# Fitting a nanobody to a stress-response A/B barrel protein

A surface that mixes hydrocarbon side chains with charged and polar ones poses a chemical problem: covering the former releases water favorably, while burying the latter costs energy unless they find partners. This nanobody faced such a site on a stress-response A/B barrel domain-containing protein from Chytriomycetaceae.

Target sequence, possibly a single domain: MVLIHTVAFTQLETATEAQIDAASAALSALAQSIESVEKVYFGRTFTTQRAKGYTHQLVVHLRGKDDLDVYAKHPEHVSVIQNHMVRIFDTANALAMDFEC

Starting nanobody: QVQLAETGGGLVQPGGARTLSCAASESGLVIANMGWYRQAPGKPRELVAEISYVGETKYGDSLKGRFTISRDNAANTVNLQMNNLAPEDTALYYCNAKLIDDTGDEDYWGQGTQVTVSS

Here is the predicted structure of the unmutated complex.
Amino acid sequence: MVLIHTVAFTQLETATEAQIDAASAALSALAQSIESVEKVYFGRTFTTQRAKGYTHQLVVHLRGKDDLDVYAKHPEHVSVIQNHMVRIFDTANALAMDFEC
Amino acid sequence: QVQLAETGGGLVQPGGARTLSCAASESGLVIANMGWYRQAPGKPRELVAEISYVGETKYGDSLKGRFTISRDNAANTVNLQMNNLAPEDTALYYCNAKLIDDTGDEDYWGQGTQVTVSS
Repeated sequence: MVLIHTVAFTQLETATEAQIDAASAALSALAQSIESVEKVYFGRTFTTQRAKGYTHQLVVHLRGKDDLDVYAKHPEHVSVIQNHMVRIFDTANALAMDFEC
Repeated sequence: QVQLAETGGGLVQPGGARTLSCAASESGLVIANMGWYRQAPGKPRELVAEISYVGETKYGDSLKGRFTISRDNAANTVNLQMNNLAPEDTALYYCNAKLIDDTGDEDYWGQGTQVTVSS
């Protein structure tokens, strides 16, 4: 059983490539710093026609839905959001979708 | 959960000014956007102003530049400076916060603070 936690973001016009790269590294490091995080994928979409204006996708593999709240509130995750994501993405309008498989 | 506490409402004369303030309690989560909405009797709730974490602002169409929103990320507070108030500004003003909550993208609302502009 794995929870597929998916979030789509729209890049702010003021965000730089260096900021995006730093966020990517910080997100990837969550797999080492948070026990319940098994895998992290993050990238810019190369298909845009049906992307609805979203520019980037994050996919996180968690063990199950009971770990989602723990992950959301984990200090390492909050730090990545505060220091990176809110500064380069329109996080208030992010799209989140979750399922187990 | 976050609690939002509004202050600064009350009675004001036409042409007057007021500053509304809203403080968000500690939640362990990041607040993406904060803002103000208002609702006059018999009317739908409408956007007054919203400000993002990085300071980008959005204002309701009817305000004609009389209102200014600002935010202190360290204090988790948002302020609304209202100038040249008129009777049509009389309403219940609600603080709004959009938290980054991976279980849902839910808005949080204060109880509201009444601003009454008497003619």

All interfaces were modelled and all binding effects predicted from them, with nothing measured. Numbering is sequential along each chain and follows no antibody scheme. Each step mutated the incumbent, the best binder so far.

## CDR1 and CDR2

Step 1, G to V at position 28 in CDR1, was predicted to leave a poorer binder than the start. Neither version could be placed reliably on the target, so no contacts explained this. Glycine stayed.

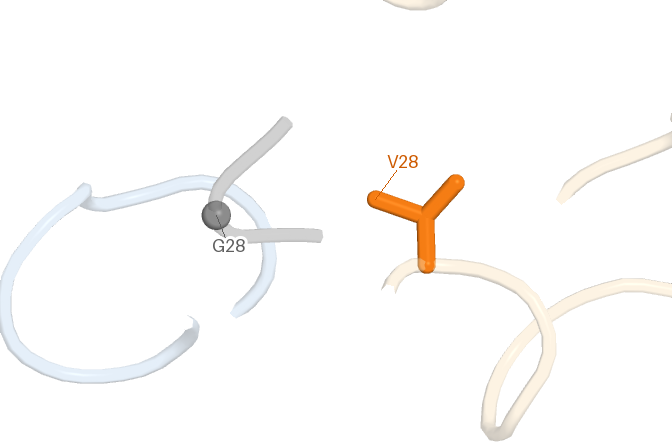
G to V at position 28, with the old binder overlaid on the new pose, old side chain gray, new orange, and no target residue (otherwise blue) near enough to draw. Each close-up shows one of several predicted models, with close polar atoms joined by dashes; some don't hold up in repeat predictions, and the text doesn't count them.

Step 2, S to M at position 52 in CDR2, likely made the binder far tighter. A defined pose emerged, with methionine against target L12 and D90. Its long, flexible side chain plausibly reached a nonpolar surface that serine could not. This became the incumbent.

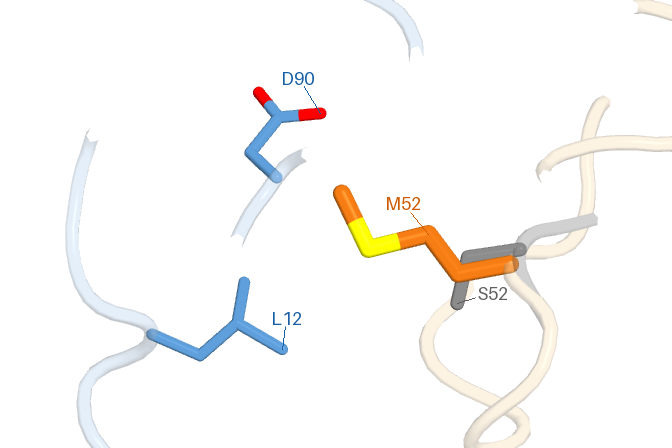
S to M at position 52, with target L12 and D90.

Step 3 brought Y to L at position 53, and the binder was predicted to bind far less readily. Tyrosine had hydrogen-bonded to target Q82 and rested on V86; with leucine there was no dependable pose. Losing the ring, the hydroxyl or both could have been responsible. Tyrosine stayed.

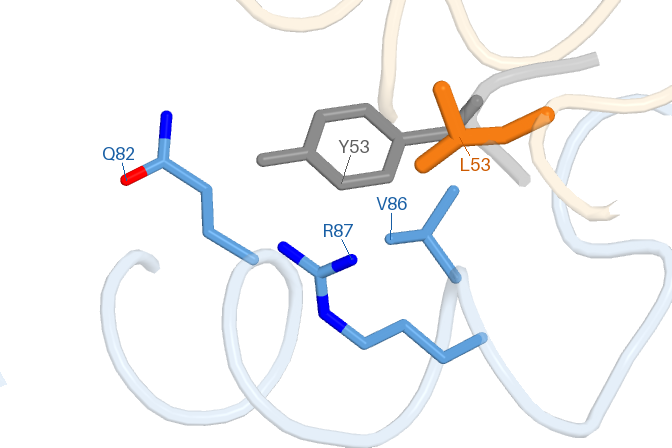
Y to L at position 53, with target Q82, V86 and R87.

Step 4, V to E at position 54, was predicted to give a far poorer binder. Valine had leaned on target R87. Glutamate might have paired with that arginine, yet no settled pose remained, suggesting that the useful contact was with arginine's hydrocarbon stem. Valine was retained.

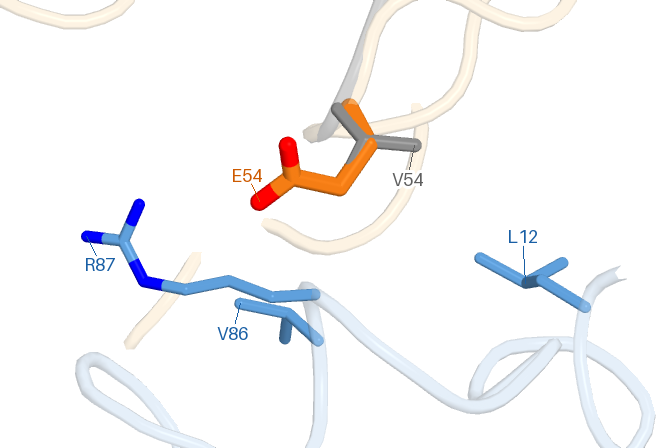
V to E at position 54, with target L12, V86 and R87.

## CDR3 and its neighboring loops

Step 5, D to L at position 102 with T to V at position 103, likely made the binder tighter. Aspartate had hydrogen-bonded to target H5 and touched A72, whereas leucine met F9 and I81. Valine kept threonine's contact with target L68 and added A72. Binder Y53 also gained a hydrogen bond to target R87, and binder D101 reached target A72.

Nonpolar burial apparently outweighed the lost bond to histidine, although neither mutation was tested alone. Both were carried forward.

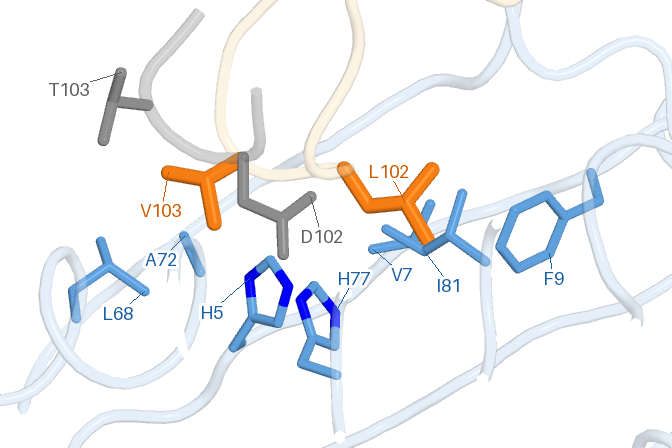
D to L at position 102 and T to V at position 103, with target H5, F9, L68, A72 and I81.

Step 6 brought V to N at position 30 and L to Q at position 102, and predicted binding fell sharply. Valine had covered target I81, Q82 and V86; asparagine kept only Q82, adding a hydrogen bond. Glutamine gave up target F9 and I81 and merely grazed H5. The pose shifted, and binder Y53 lost its hydrogen bonds. Amides probably suited these hydrophobic patches poorly, and the pair was dropped.

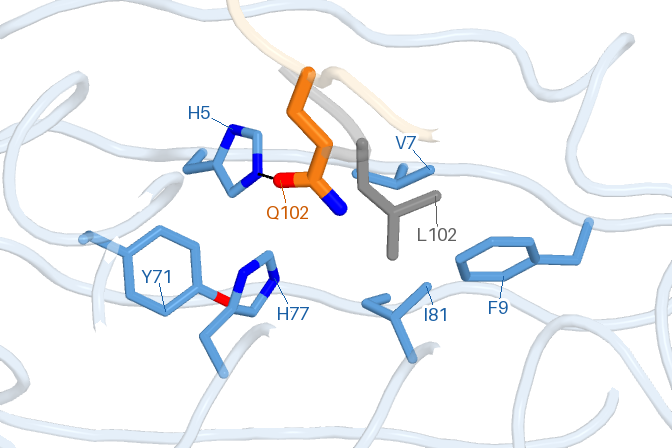
L to Q at position 102, with target H5, V7, F9, Y71, H77 and I81.

Step 7, M to K at position 52 with V to I at position 103, was predicted to leave a poorer binder. Lysine still touched target L12 and D90, and isoleucine still touched L68 and A72. Binder L102 gained target V7, but binder L29 left target K73, and the bond from binder Y53 to target R87 disappeared. The mutated residues' own contacts did not explain the decline. The incumbent stood.

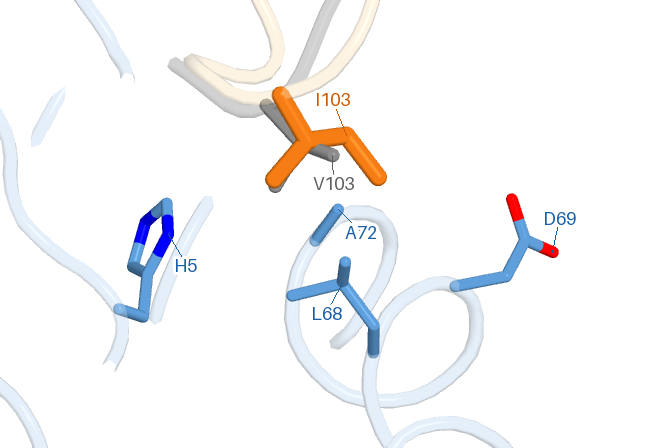
V to I at position 103, with target H5, L68, D69 and A72.

Step 8, G to D at position 28 with L to K at position 102, likely made the binder far looser. Glycine had skimmed target V78 and leucine had sat against F9 and I81, but the variant had no reliable placement. Charge beside either nonpolar patch could have been costly. Neither mutation was kept.

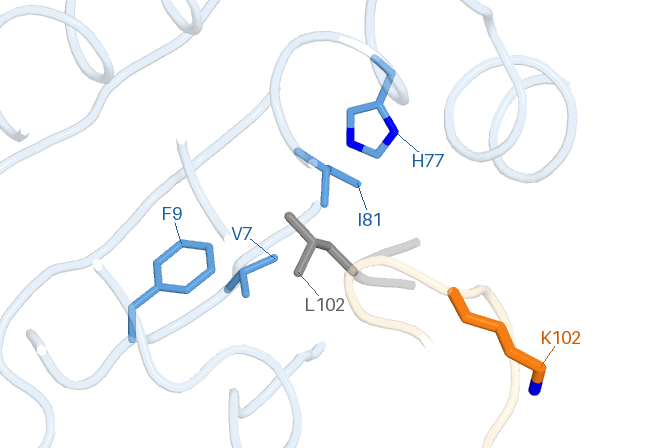
L to K at position 102, overlaid on the earlier pose, with target V7, F9, H77 and I81.

Step 9 combined V to N at position 30 with K to F at position 98, and the binder was expected to bind far less readily. The pose became uncertain. Lysine had only brushed target A92, while valine had covered I81, Q82 and V86. As in step 6, losing that valine was a suspect, though the new ring could also have interfered. Both were discarded.

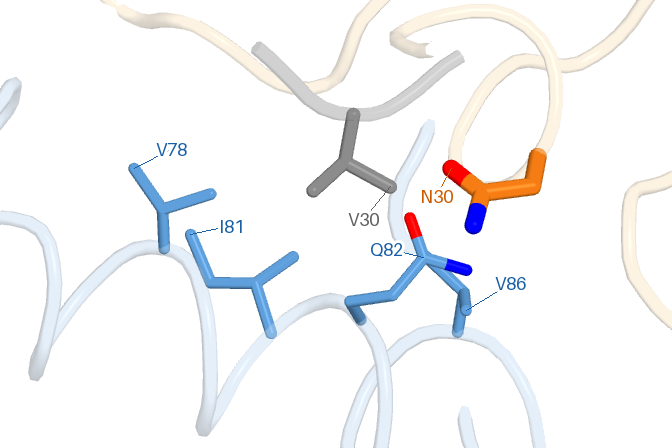
V to N at position 30, overlaid on the earlier pose, with target V78, I81, Q82 and V86.

Step 10, A to M at position 32 with D to H at position 101, was predicted to give a far poorer binder. Alanine had fitted against target A92, while aspartate had touched A72 and formed a salt bridge with K73. No convincing pose survived, perhaps through crowding by methionine or loss of the charge pair. The incumbent remained.

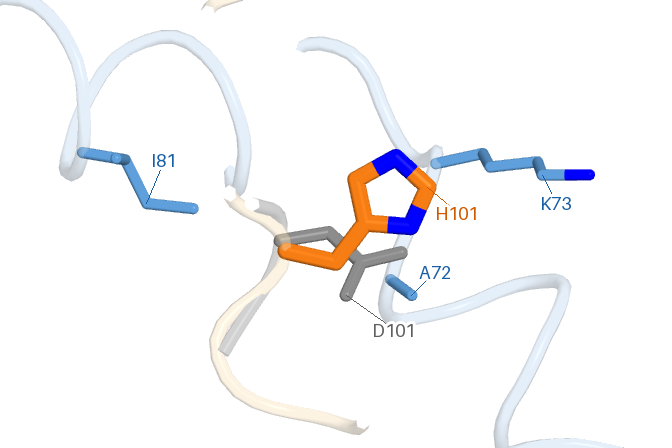
D to H at position 101, with target A72, K73 and I81.

## Around the rim of the interface

Step 11, G to V at position 28, now on the current incumbent, likely made the binder far looser. No trustworthy pose remained, a result that glycine's faint contact with target V78 hardly explained. CDR1 may have needed a backbone shape that glycine adopts easily. Glycine stayed.

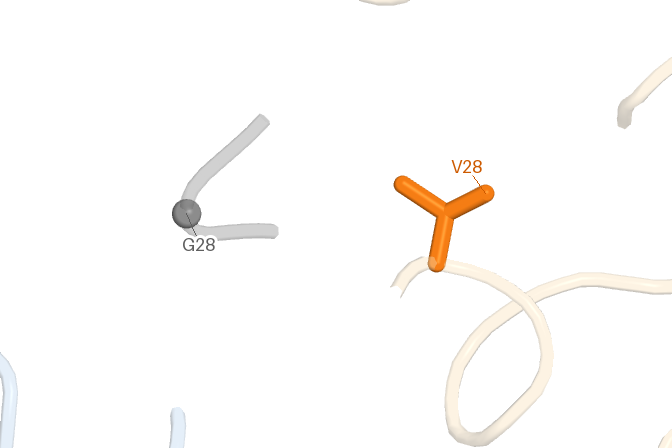
G to V at position 28, overlaid on the earlier pose, with no target residue near enough to draw.

Step 12 brought Y to F at position 53 and D to N at position 107, and the binder was predicted to bind more readily. Phenylalanine stayed against target V86 and R87 without tyrosine's hydrogen bonds to Q82 and R87. Read alongside step 3, this suggested that the ring mattered more than the hydroxyl. Position 107 had no stable target contact in either form, but its lost charge could still have contributed.

Binder A32 gained target T91 as binder I100 lost it, and binder L102 gained target H5. Binder D101 left target A72 and its salt bridge with K73, ending near the like-charged D69. Both mutations were carried forward.

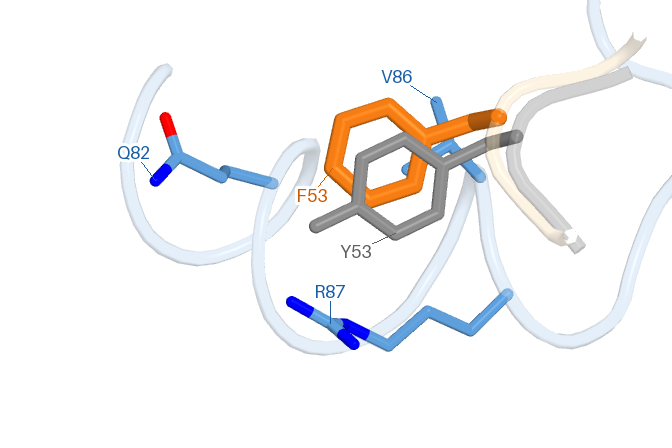
Y to F at position 53, with target Q82, V86 and R87.

Step 13, G to T at position 28 with G to R at position 104, was predicted to leave a far poorer binder. Binder G28 had grazed target V78, and binder G104 had lacked a steady partner. The variant could not be placed reliably, possibly because replacing a glycine distorted a loop. It was dropped.

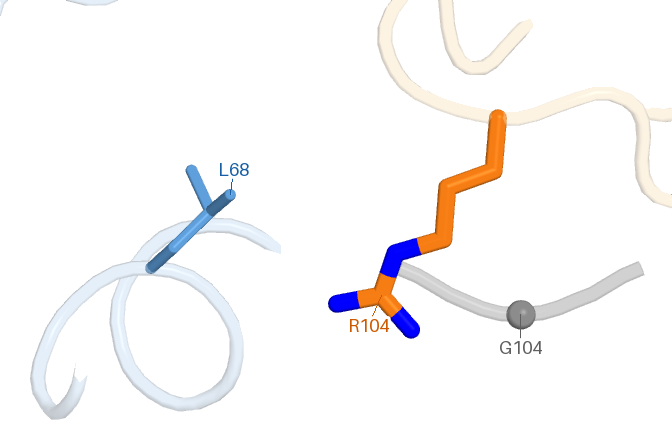
G to R at position 104, overlaid on the earlier pose, with target L68.

Step 14, G to T at position 28 with D to V at position 105, likely made the binder far looser. Aspartate had made no lasting target contact, yet the pose again became uncertain, casting suspicion on the threonine shared with step 13. Neither mutation was kept.

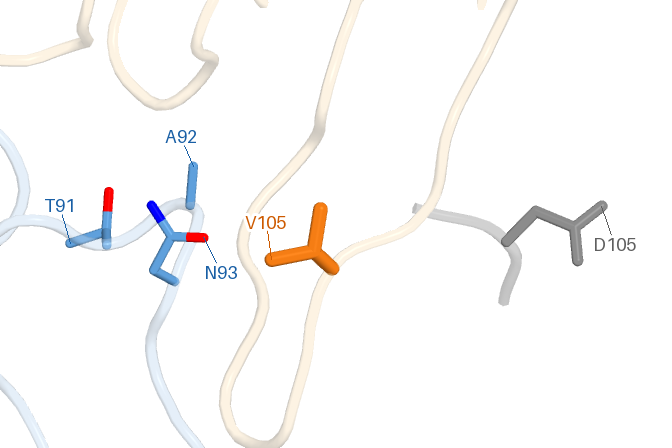
D to V at position 105, overlaid on the earlier pose, with target T91, A92 and N93.

Step 15 brought G to T at position 28 alone, and the binder was predicted to bind far less readily. Replacing the glycine beside target V78 was enough to lose a defined pose, so steps 13 and 14 said little about their other mutations. Threonine, like valine, branches near the backbone and may have strained CDR1. Glycine was retained.

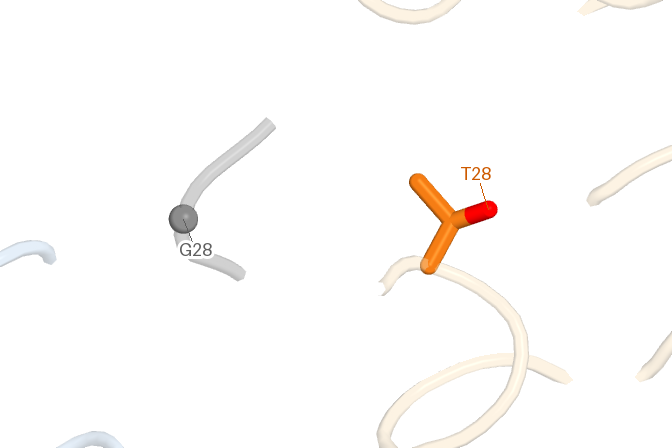
G to T at position 28, overlaid on the earlier pose, with no target residue near enough to draw.

Step 16, M to T at position 52 with G to R at position 104, was predicted to give a far poorer binder. Threonine lost methionine's contacts with target L12 and D90, while arginine formed a salt bridge with D69. The pose shifted: CDR3 gained target F9, A72 and T91, but binder L29 and A32 lost their partners. The new charge pair either failed to compensate for methionine or helped pull the binder aside. The pair was dropped.

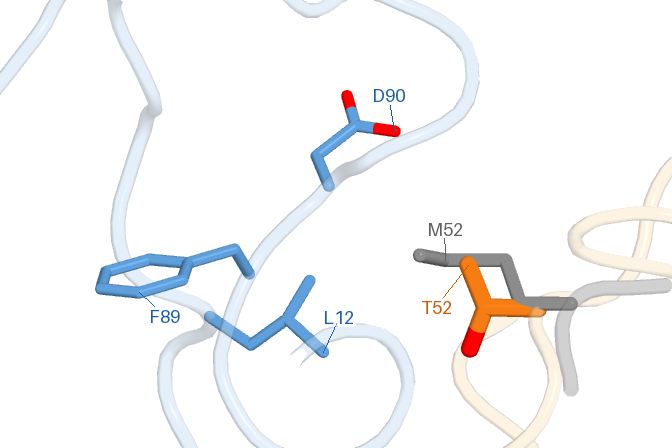
M to T at position 52, with target L12, F89 and D90.

## The whole interface

The best design came from step 12 and was predicted to bind far better than the start. Its new residues were M52, F53, L102, V103 and N107.

Final sequence: QVQLAETGGGLVQPGGARTLSCAASESGLVIANMGWYRQAPGKPRELVAEIMFVGETKYGDSLKGRFTISRDNAANTVNLQMNNLAPEDTALYYCNAKLIDLVGDENYWGQGTQVTVSS

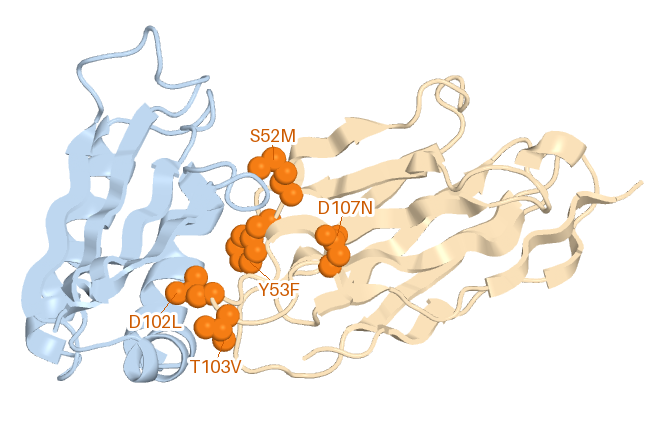
The final complex, with the target pale blue, the binder pale orange and side chains that differ from the start as orange spheres.

The predictions favored a largely nonpolar binding face. In CDR2, that meant methionine at 52 against target L12 and D90, an aromatic ring at 53 over V86 and R87, and valine at 54 beside R87. In CDR3, they favored aliphatic residues at 102 and 103, tested as a pair: leucine ultimately lay against target H5, L68, Y71 and A72, and valine against L68 and D69. In CDR1, they favored glycine at 28 and, on evidence from paired mutations only, hydrophobic V30 and small A32.

The changes to avoid, by these predictions, were replacing binder G28, removing the ring at 53, and trading hydrophobic contacts for polar or charged side chains, even where the target offered a hydrogen bond or salt bridge in return.